The binder covers a surface of loops, helix and short stretches of strand on a CDI immunity protein domain-containing protein from Lysinibacillus. Several negatively charged aspartates lie across this patch, mixed with aromatic rings and small alanines.

Target sequence: MRTLMEIENPMVLGRIDYPDAPYEPAVSFEMHDDFGSFIACGDVYFEIGDALIHIDNISDYLAAGYKDYTTYDMSDSKVIEYVEKHYGFAHTKK

The binder is an antibody Fv, and its starting sequence is: VH: QVQLQQSGPRLVRPSQTLSLTCAISGDSVSSTSSDWSWIRQSPSRGLEWLGRTLYRSSWRNDYAVSVKSRITVNPDTSRNQFTLQLNSVTPEDTALYYCARRWNKSGPPYFDYWGQGTLVTVSS VL: QSALTQPASVSGSPGQSITISCTGTSSNINFVNFVTWYQQHPDKAPKVLLYRADKRASGVSSRFSGSKSGNTASLTISGLQAEDQADYHCSSHSKGQWLVFGGGTKLTVL

A model of the two together, with the target as the first chain:
């Protein structure tokens, strides 16, 4: 297993606090992607323009929105690399 | 070949919990290539997706808004099955319940295998 | 109150063409192109016909075709046959909920 520092680059972790992130209410820290999937602490999700997409939904999103079927057969680490290269930003929910 | 075999009671009283089991052969409930759903069907509402369970790096669940407060879908890796629990049922939960697999890796993603269906009546 | 609206029933004669509509909103059908059509014969589970609006699943006759325009997807059955008598369901991904279905359409072949 790679070290935590290699998987969770400090620059990537700093992106969790983007200015356009949803405003959390004082009582609840629930976060959902655009498909309605709950985003739990430690989950990876993607910001692609205005869309928030949980890693478990990203292949369907890319296929339908961009006709891009590439990630269906990829491991999570390869999906993250691919999406960050071609589409947007990966985040890990803190 | 994948097969989904359903079991569970067919009569449930109002306010009780509806519980159904879907046993899987030919695939694993923990397969990272699949996700596992419960879908019900009634004359008044047609097909209604209720929720799913799936394993990727950890177990995850997604639920339909209409039942989110009452539903739990649980995997059981030791028995290779997944269950539906729907709490606080009313007669409006009377329906034909299906479990179904969706392929989520290479190839087209749709529900390719379905259980045989279980007609559950909620009545006193 | 299905998220996607389908006609409750349609009918046609052998050899005719019929079309079944599935109408949603920008939040589901026009959120992503993921409309799926299922055929369901009595006492059987649904079987997929089309995915992503217009792609036929393996083994599905070319008599089945699909299209999507705006918030409406359509399933067309040409050369209608007796065995096409069944219920037809559409589904889509939706903002806020991973999957939604239409109310279903009963096709009668007269």
């Amino acid at each position: 297993m790679r070290t935590l520092m290699e998987i969770e680059n400090p620059m990537v972790l700093g992106r969790i606090d983007y200015p356009d992130a949803p405003y959390e209410p004082a009582v609840s820290f629930e976060m959902h992607d655009d498909f309605g999937s709950f985003i739990a602490c430690g989950d990876v999700y993607f910001e692609i323009g205005d869309a928030l997409i949980h890693i478990d939904n990203i292949s369907d999103y890319l296929a339908a929105g961009y006709k891009d079927y590439t990630t269906y057969d990829m491991s999570d680490s390869k999906v993250i690399e691919y999406v960050e290269k071609h589409y947007g930003f990966a985040h890990t929910k803190k | 070949q994948v097969q989904l075999q359903q079991s569970g009671p067919r009569l449930v009283r109002p306010s009780q919990t509806l519980s159904l089991t879907c046993a899987i052969s030919g695939d694993s409930v923990s397969s990272t290539s699949s996700d596992w759903s419960w879908i019900r069907q009634s004359p008044s509402r047609g097909l209604e997706w209720l929720g799913r369970t799936l394993y990727r790096s950890s177990w995850r669940n997604d639920y339909a808004v209409s039942v989110k407060s009452r539903i739990t879908v649980n995997p059981d890796t030791s028995r290779n099955q997944f269950t539906l629990q729907l709490n606080s049922v009313t007669p409006e939960d009377t329906a034909l319940y299906y479990c179904a697999r969706r392929w989520n890796k290479s190839g087209p993603p749709y529900f390719d295998y379905w259980g045989q269906g279980t007609l559950v009546t909620v009545s006193s | 109150q299905s998220a996607l609206t389908q006609p409750a029933s349609v009918s046609g004669s052998p050899g005719q063409s019929i079309t079944i509509s599935c109408t949603g909103t920008s939040s589901n059908i026009n959120f992503v192109n993921f409309v799926t059509w299922y055929q369901q014969h009595p006492d059987k589970a649904p079987k997929v016909l089309l995915y992503r609006a217009d792609k036929r699943a393996s083994g599905v006759s070319s008599r089945f075709s699909g299209s999507k325009s705006g918030n409406t997807a359509s399933l067309t059955i040409s050369g209608l046959q007796a065995e096409d008598q069944a219920d037809y369901h559409c589904s889509s991904h939706s903002k806020g909920q991973w999957l939604v279905f239409g109310g279903g359409t009963k096709l009668t072949v007269l």

Binder residues are marked heavy or light, and numbering runs sequentially along each chain. All structures and outcomes here are computed, and none has been checked by experiment. Each variant is built on and compared with the working design, the best so far, which at first is the starting sequence.

What happens with light H93F, in CDR-L3?

Prediction: The variant ranks better and becomes the working design. The histidine rests against target F35 and hydrogen-bonds to target D60. Phenylalanine gives up that bond and lies against both residues, while heavy P109 gains contact with target D60 and light R52 with target K67. A larger nonpolar ring may suit this aromatic neighborhood enough to outweigh the lost bond.

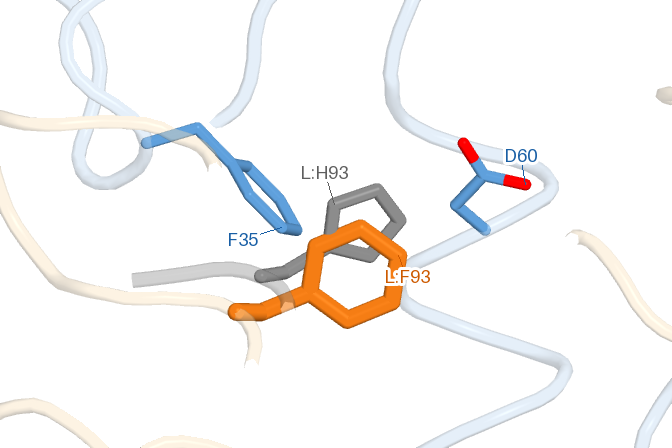
Light H93F is shown with the old side chain in gray, the new one in orange, and target F35 and D60 in blue. Each close-up shows one of several predicted models, with close polar atoms joined by dashes; a bond that most other predictions lack is treated as absent in the text.

How does heavy R102Y, in CDR-H3, fare?

Prediction: It is a poorer predicted binder and is set aside. Arginine forms a salt bridge with target D60. Tyrosine still touches that aspartate and hydrogen-bonds to it, but heavy P109 loses its contact there. A neutral hydroxyl seems to be only a partial substitute for a positive charge.

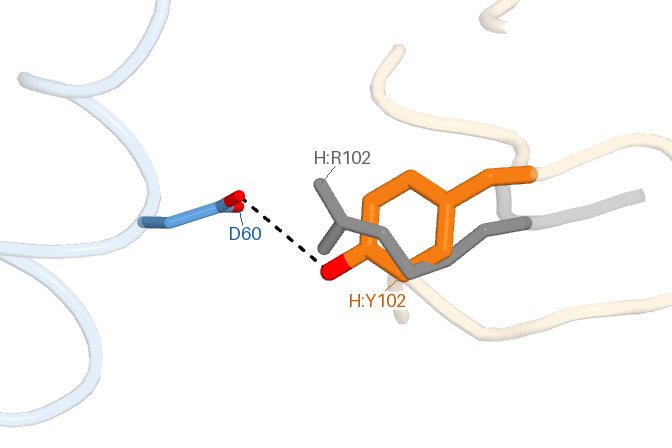
Heavy R102Y is shown beside target D60.

What does light F31Y, which adds a hydroxyl in CDR-L1, do?

Prediction: The change is predicted to impair binding greatly and is not kept. The phenylalanine sits against target D34 and F35, whereas the tyrosine variant cannot be placed reliably on the target. The hydroxyl may lack room or a bonding partner, though there are no new contacts to confirm this.

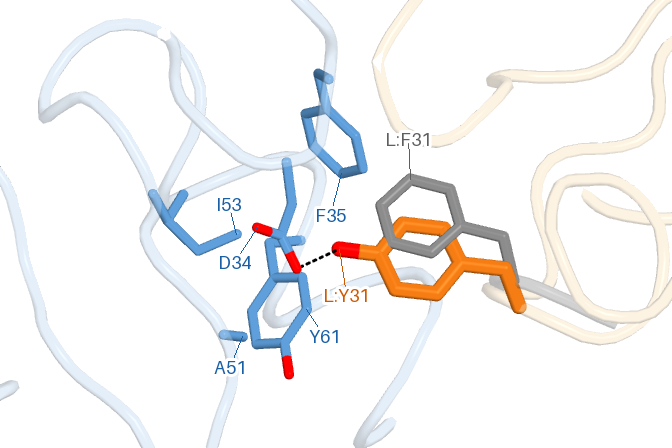
Light F31Y appears with target D34, F35, A51, I53 and Y61.

What follows from heavy R56I, in CDR-H2?

Prediction: This variant ranks far worse, so the arginine stays. It lies against target D56, and with isoleucine no dependable complex emerges. A long, positive side chain plausibly suits this acidic loop better than a branched hydrocarbon does.

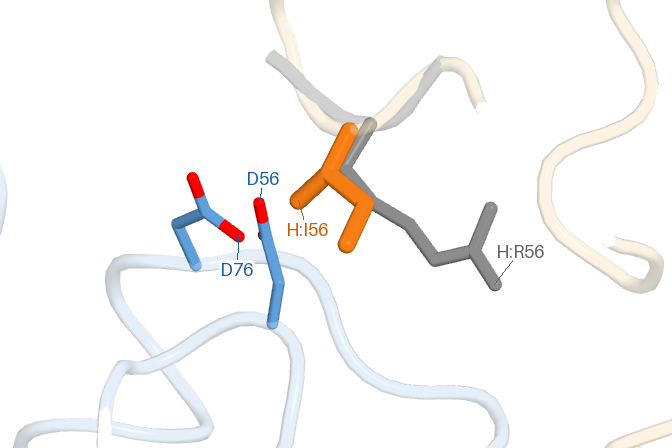
Heavy R56I is laid onto the earlier design's pose, with target D56 and D76.

How do the three changes in light V32F/R52V/W98I work together?

Prediction: They are predicted to impair binding, and none is kept. Light 32 moves from target Y61 and A64 to target F35, which light F31 stops touching. Light 52 sheds a close approach to the like charge of target K67, but also loses hydrogen bonds to the backbone of target A63 and A64, and only grazes target Y69. Light I98 retains the backbone bond to target F35. The lost bonds may matter, but no single change can be blamed.

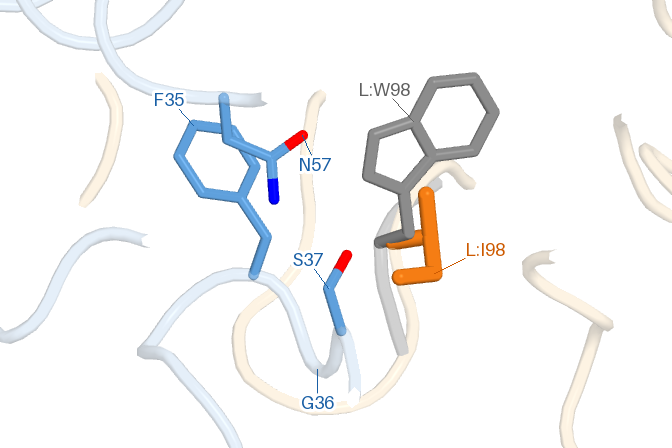
Light W98I is shown among target F35, G36, S37 and N57.

What about heavy R56K/G107L combined with light Q97W?

Prediction: The combination ranks worse and is dropped. Heavy K56 still meets target D56, and light W97 preserves the backbone bond to target F35. In CDR-H3, heavy G107 only brushes target Y72, while leucine settles against target A63 and Y69. Heavy P109 also comes away from target D60. The contacts do not single out a cause, but added packing evidently does not guarantee a better rank.

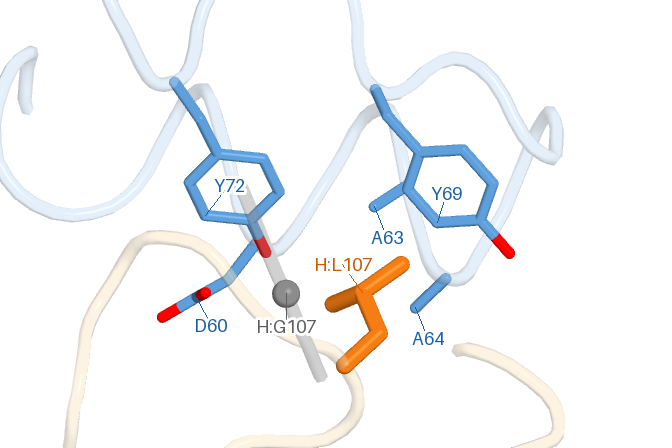
Heavy G107L appears with target D60, A63, A64, Y69 and Y72, the old binder laid onto the new pose.

Where does heavy N104F, in CDR-H3, rank?

Prediction: It ranks about the same, and the working design stands. Asparagine skims target D60 and Y72, while phenylalanine makes fuller contact with that tyrosine. Light K95 gains contact with target D34, but heavy R56 leaves target D56 and heavy P109 leaves target D60. The gains and losses may simply cancel.

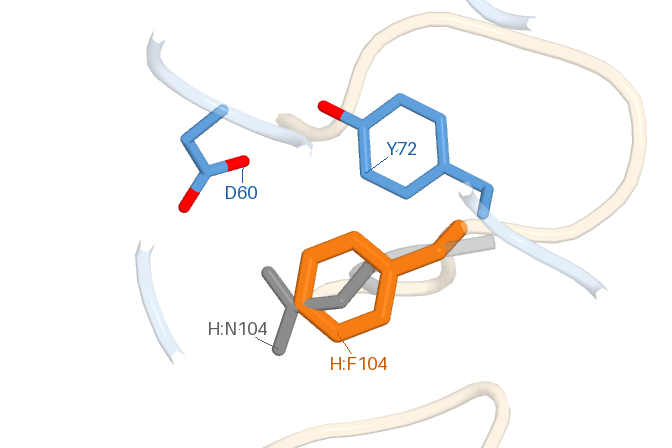
Heavy N104F is shown with target D60 and Y72.

What is the effect of heavy R102T?

Prediction: The variant is a much poorer predicted binder and is discarded. The salt bridge to target D60 is gone, and no trustworthy arrangement of the complex remains. Threonine is polar but uncharged, and probably too short to reach the aspartate as tyrosine does.

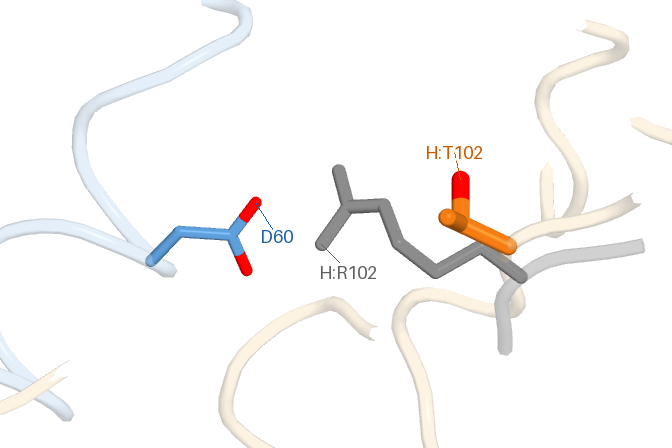
Heavy R102T is drawn next to target D60.

How does light N30Y, in CDR-L1, compare?

Prediction: It is predicted to improve binding greatly and is carried forward. Neither side chain holds a steady contact with the target, so direct contacts do not explain the result. Nearby, light F31 trades target D34 for A64, light N33 meets target K67, and light F34 meets target A63. Heavy K105 and P109 lose touch with target D73 and D60, respectively. The tyrosine may act by changing how its loop sits.

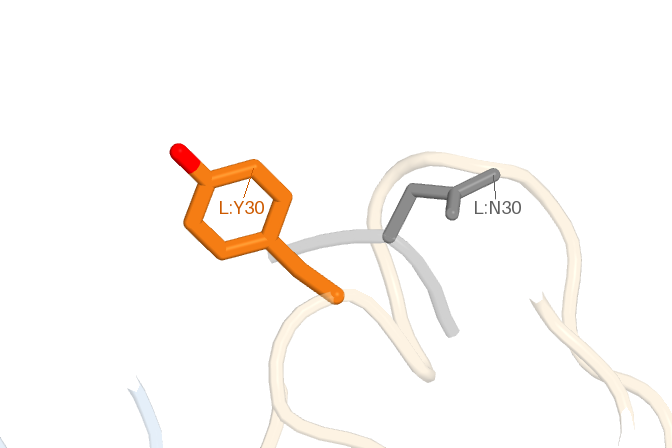
Light N30Y is shown with no target residue close enough to draw.

What happens when heavy L54F joins light F31G/S94A?

Prediction: This is a better predicted binder, and all three changes enter the working design. In CDR-H2, heavy F54 reaches target D56, where leucine has no steady contact. Light 31 gives up target Y61, A64 and G65, and light 94 remains at the fringe of target D34 and F35. Light Y30 now lies against target D34 and bonds to its backbone, while heavy R60 exchanges a hydrogen bond to target S37 for one to the backbone of target F38. Glycine may make room for the neighboring tyrosine, although the credit cannot be divided among the changes.

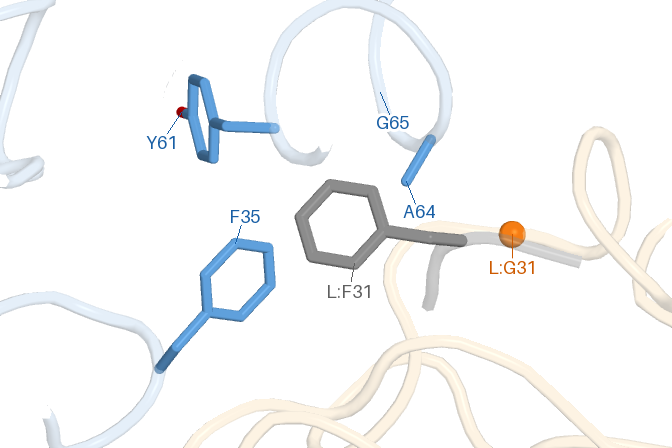
Light F31G appears with target F35, Y61, A64 and G65.

How does heavy K105R fare alongside light Y30N/R52Y?

Prediction: The variant ranks far worse and is not adopted. Heavy R105 makes fuller contact with target D73, though heavy S106 loses a backbone bond there. Light Y52 still touches target Y69 but no longer hydrogen-bonds to it. Light N30 loses the tyrosine's bonds to target D34 and its packing against target D34, F35, Y61 and A64. That loss is a likely contributor, but it is not tested alone here.

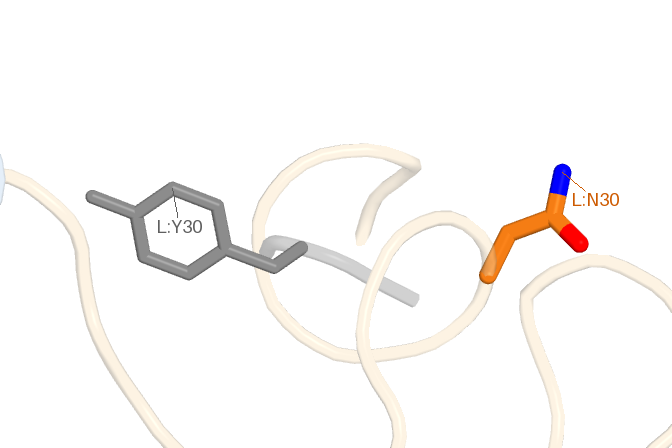
Light Y30N is shown with the old binder laid onto the new pose and no target residue near enough to draw.

What comes of heavy R60Y with light R52I/G96R?

Prediction: Binding is predicted to be severely impaired, so the working design is unchanged. Heavy R60 ordinarily forms a salt bridge with target D56, light R52 bonds to target Y69, and light G96 pairs backbone to backbone with target D34. The variant has no reliable placement. Removing either arginine could be responsible, as could crowding at the glycine's position.

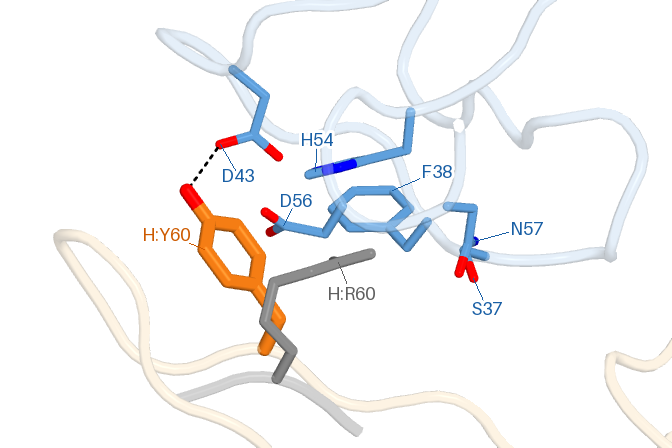
Heavy R60Y is shown among target S37, F38, D43, H54, D56 and N57.

And what of heavy R60G with light A94S/K95L?

Prediction: This set ranks far worse and is left behind, with its position on the target uncertain. The two original light residues only brush the target around D34. Heavy R60, in contrast, touches target H54, bonds to the backbone of target F38 and pairs with the charge of target D56. Its removal is the likeliest cause, though the variant does not isolate it.

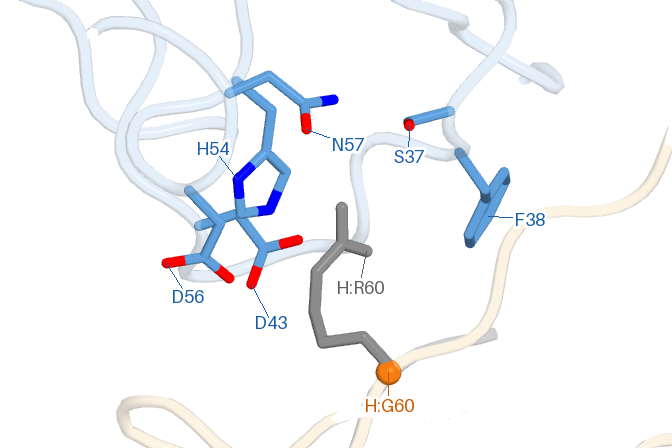
Heavy R60G is laid onto the earlier design's pose, with target S37, F38, D43, H54, D56 and N57.

Where does heavy R102L rank?

Prediction: It ranks far worse, and arginine is retained. Leucine can offer target D60 neither a salt bridge nor a hydrogen bond, and no convincing complex is found. Together with tyrosine and threonine, it suggests that this position needs both reach and polarity, preferably with a positive charge.

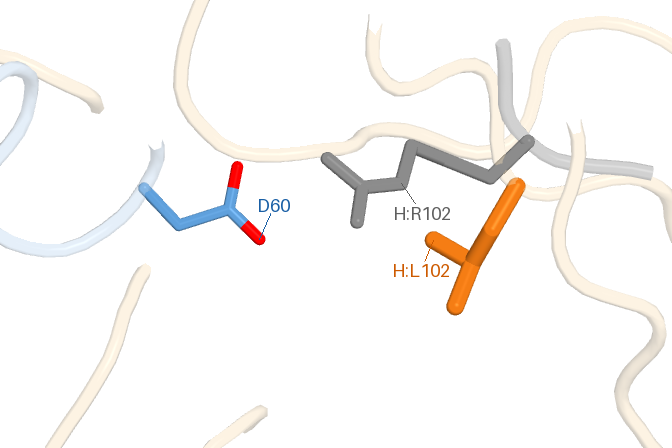
Heavy R102L is laid onto the earlier design's pose beside target D60.

What does heavy F54K do together with light A94F/Q97K?

Prediction: The result is a much poorer predicted binder and is not kept. In the working design, heavy F54 rests on target D56, light A94 grazes target D34 and F35, and light Q97 bonds to the backbone of target F35. The variant's contacts cannot be read with confidence, so the cause stays open. Adding lysines near an acidic surface is not enough here to produce a better rank.

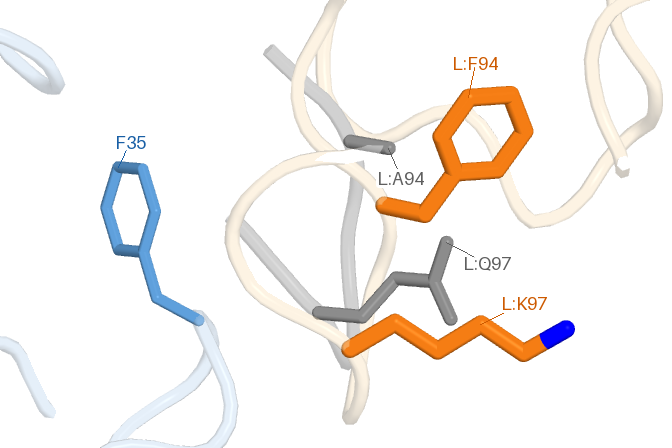
Light Q97K and light A94F are shown with target F35.

How does heavy R102Y behave in the company of light Y30F/G96Y?

Prediction: These changes are predicted to impair binding sharply and are set aside. They remove the salt bridge to target D60, take the hydroxyl from a tyrosine that bonds to target D34, and add bulk where light G96 meets that residue's backbone. No dependable pose results. Heavy R102Y ranks worse alone in an earlier design, and the light changes may add to that cost.

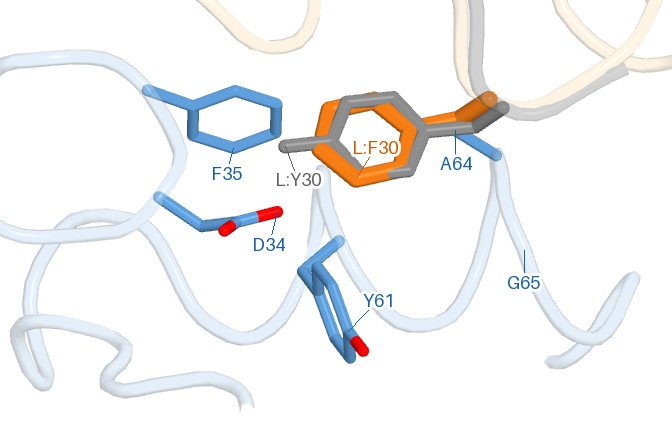
Light Y30F is laid onto the earlier design's pose, with target D34, F35, Y61, A64 and G65.

What is the effect of heavy R52S, in CDR-H2?

Prediction: The variant ranks far worse and is not carried forward. Arginine hydrogen-bonds to target N57, whereas serine makes no lasting contact and the antibody sits differently on the target. The long side chain may help to set the binder's orientation.

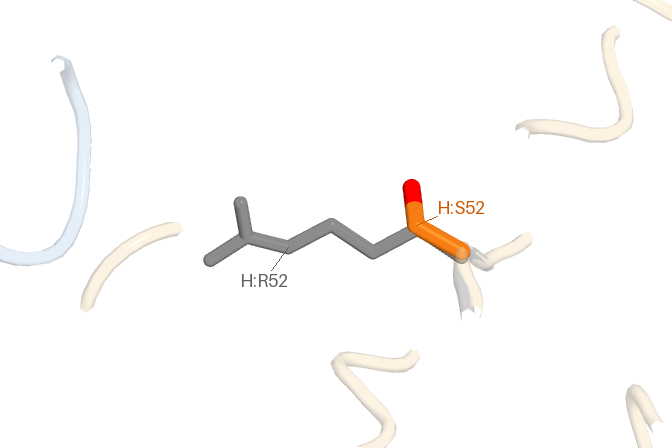
Heavy R52S appears with the old binder laid onto the new pose and no target residue close enough to draw.

The best design overall carries heavy L54F and light N30Y/F31G/H93F/S94A. It ranks far better than the start, and its interface is predicted with confidence.

Its sequence is: VH: QVQLQQSGPRLVRPSQTLSLTCAISGDSVSSTSSDWSWIRQSPSRGLEWLGRTFYRSSWRNDYAVSVKSRITVNPDTSRNQFTLQLNSVTPEDTALYYCARRWNKSGPPYFDYWGQGTLVTVSS VL: QSALTQPASVSGSPGQSITISCTGTSSNIYGVNFVTWYQQHPDKAPKVLLYRADKRASGVSSRFSGSKSGNTASLTISGLQAEDQADYHCSSFAKGQWLVFGGGTKLTVL

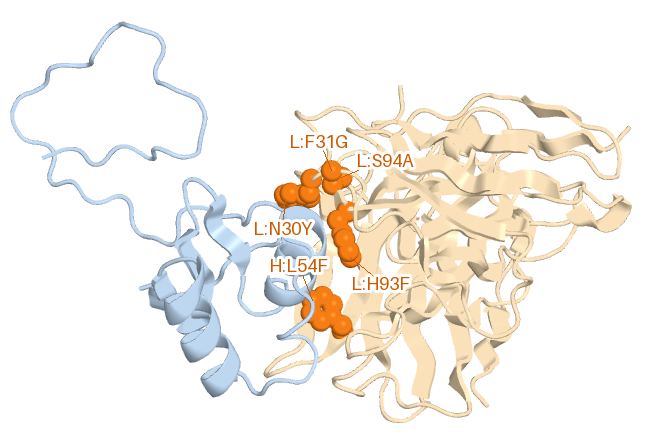
The whole complex is shown with the target in pale blue, the binder in pale orange, and the side chains that differ from the start as orange spheres.

On the heavy chain, the predictions favor long, positive side chains facing the target's aspartates and their polar neighbors. Single changes support arginine at heavy 102 for target D60, at heavy 52 for target N57 and at heavy 56 beside target D56. Heavy R60, with its salt bridge to target D56, also appears important, though that evidence comes from combined changes. Heavy D62 and S106 add hydrogen bonds to target S37 and D73, but no variant tests them.

On the light chain, the predictions favor aromatic rings around target F35, Y61 and A64: phenylalanine at light 93 and tyrosine at light 30. Glycine at light 31, alanine at light 94 and phenylalanine at heavy 54 are favored as a group. Light 96 to 98 hold target D34 and F35 through backbone bonds, so side chains there probably need to leave the loop's shape intact. The predictions argue against replacing the heavy interface arginines with uncharged residues, against tyrosine at light 31, and against counting on extra bulk or charge to make up for a lost, well-placed bond.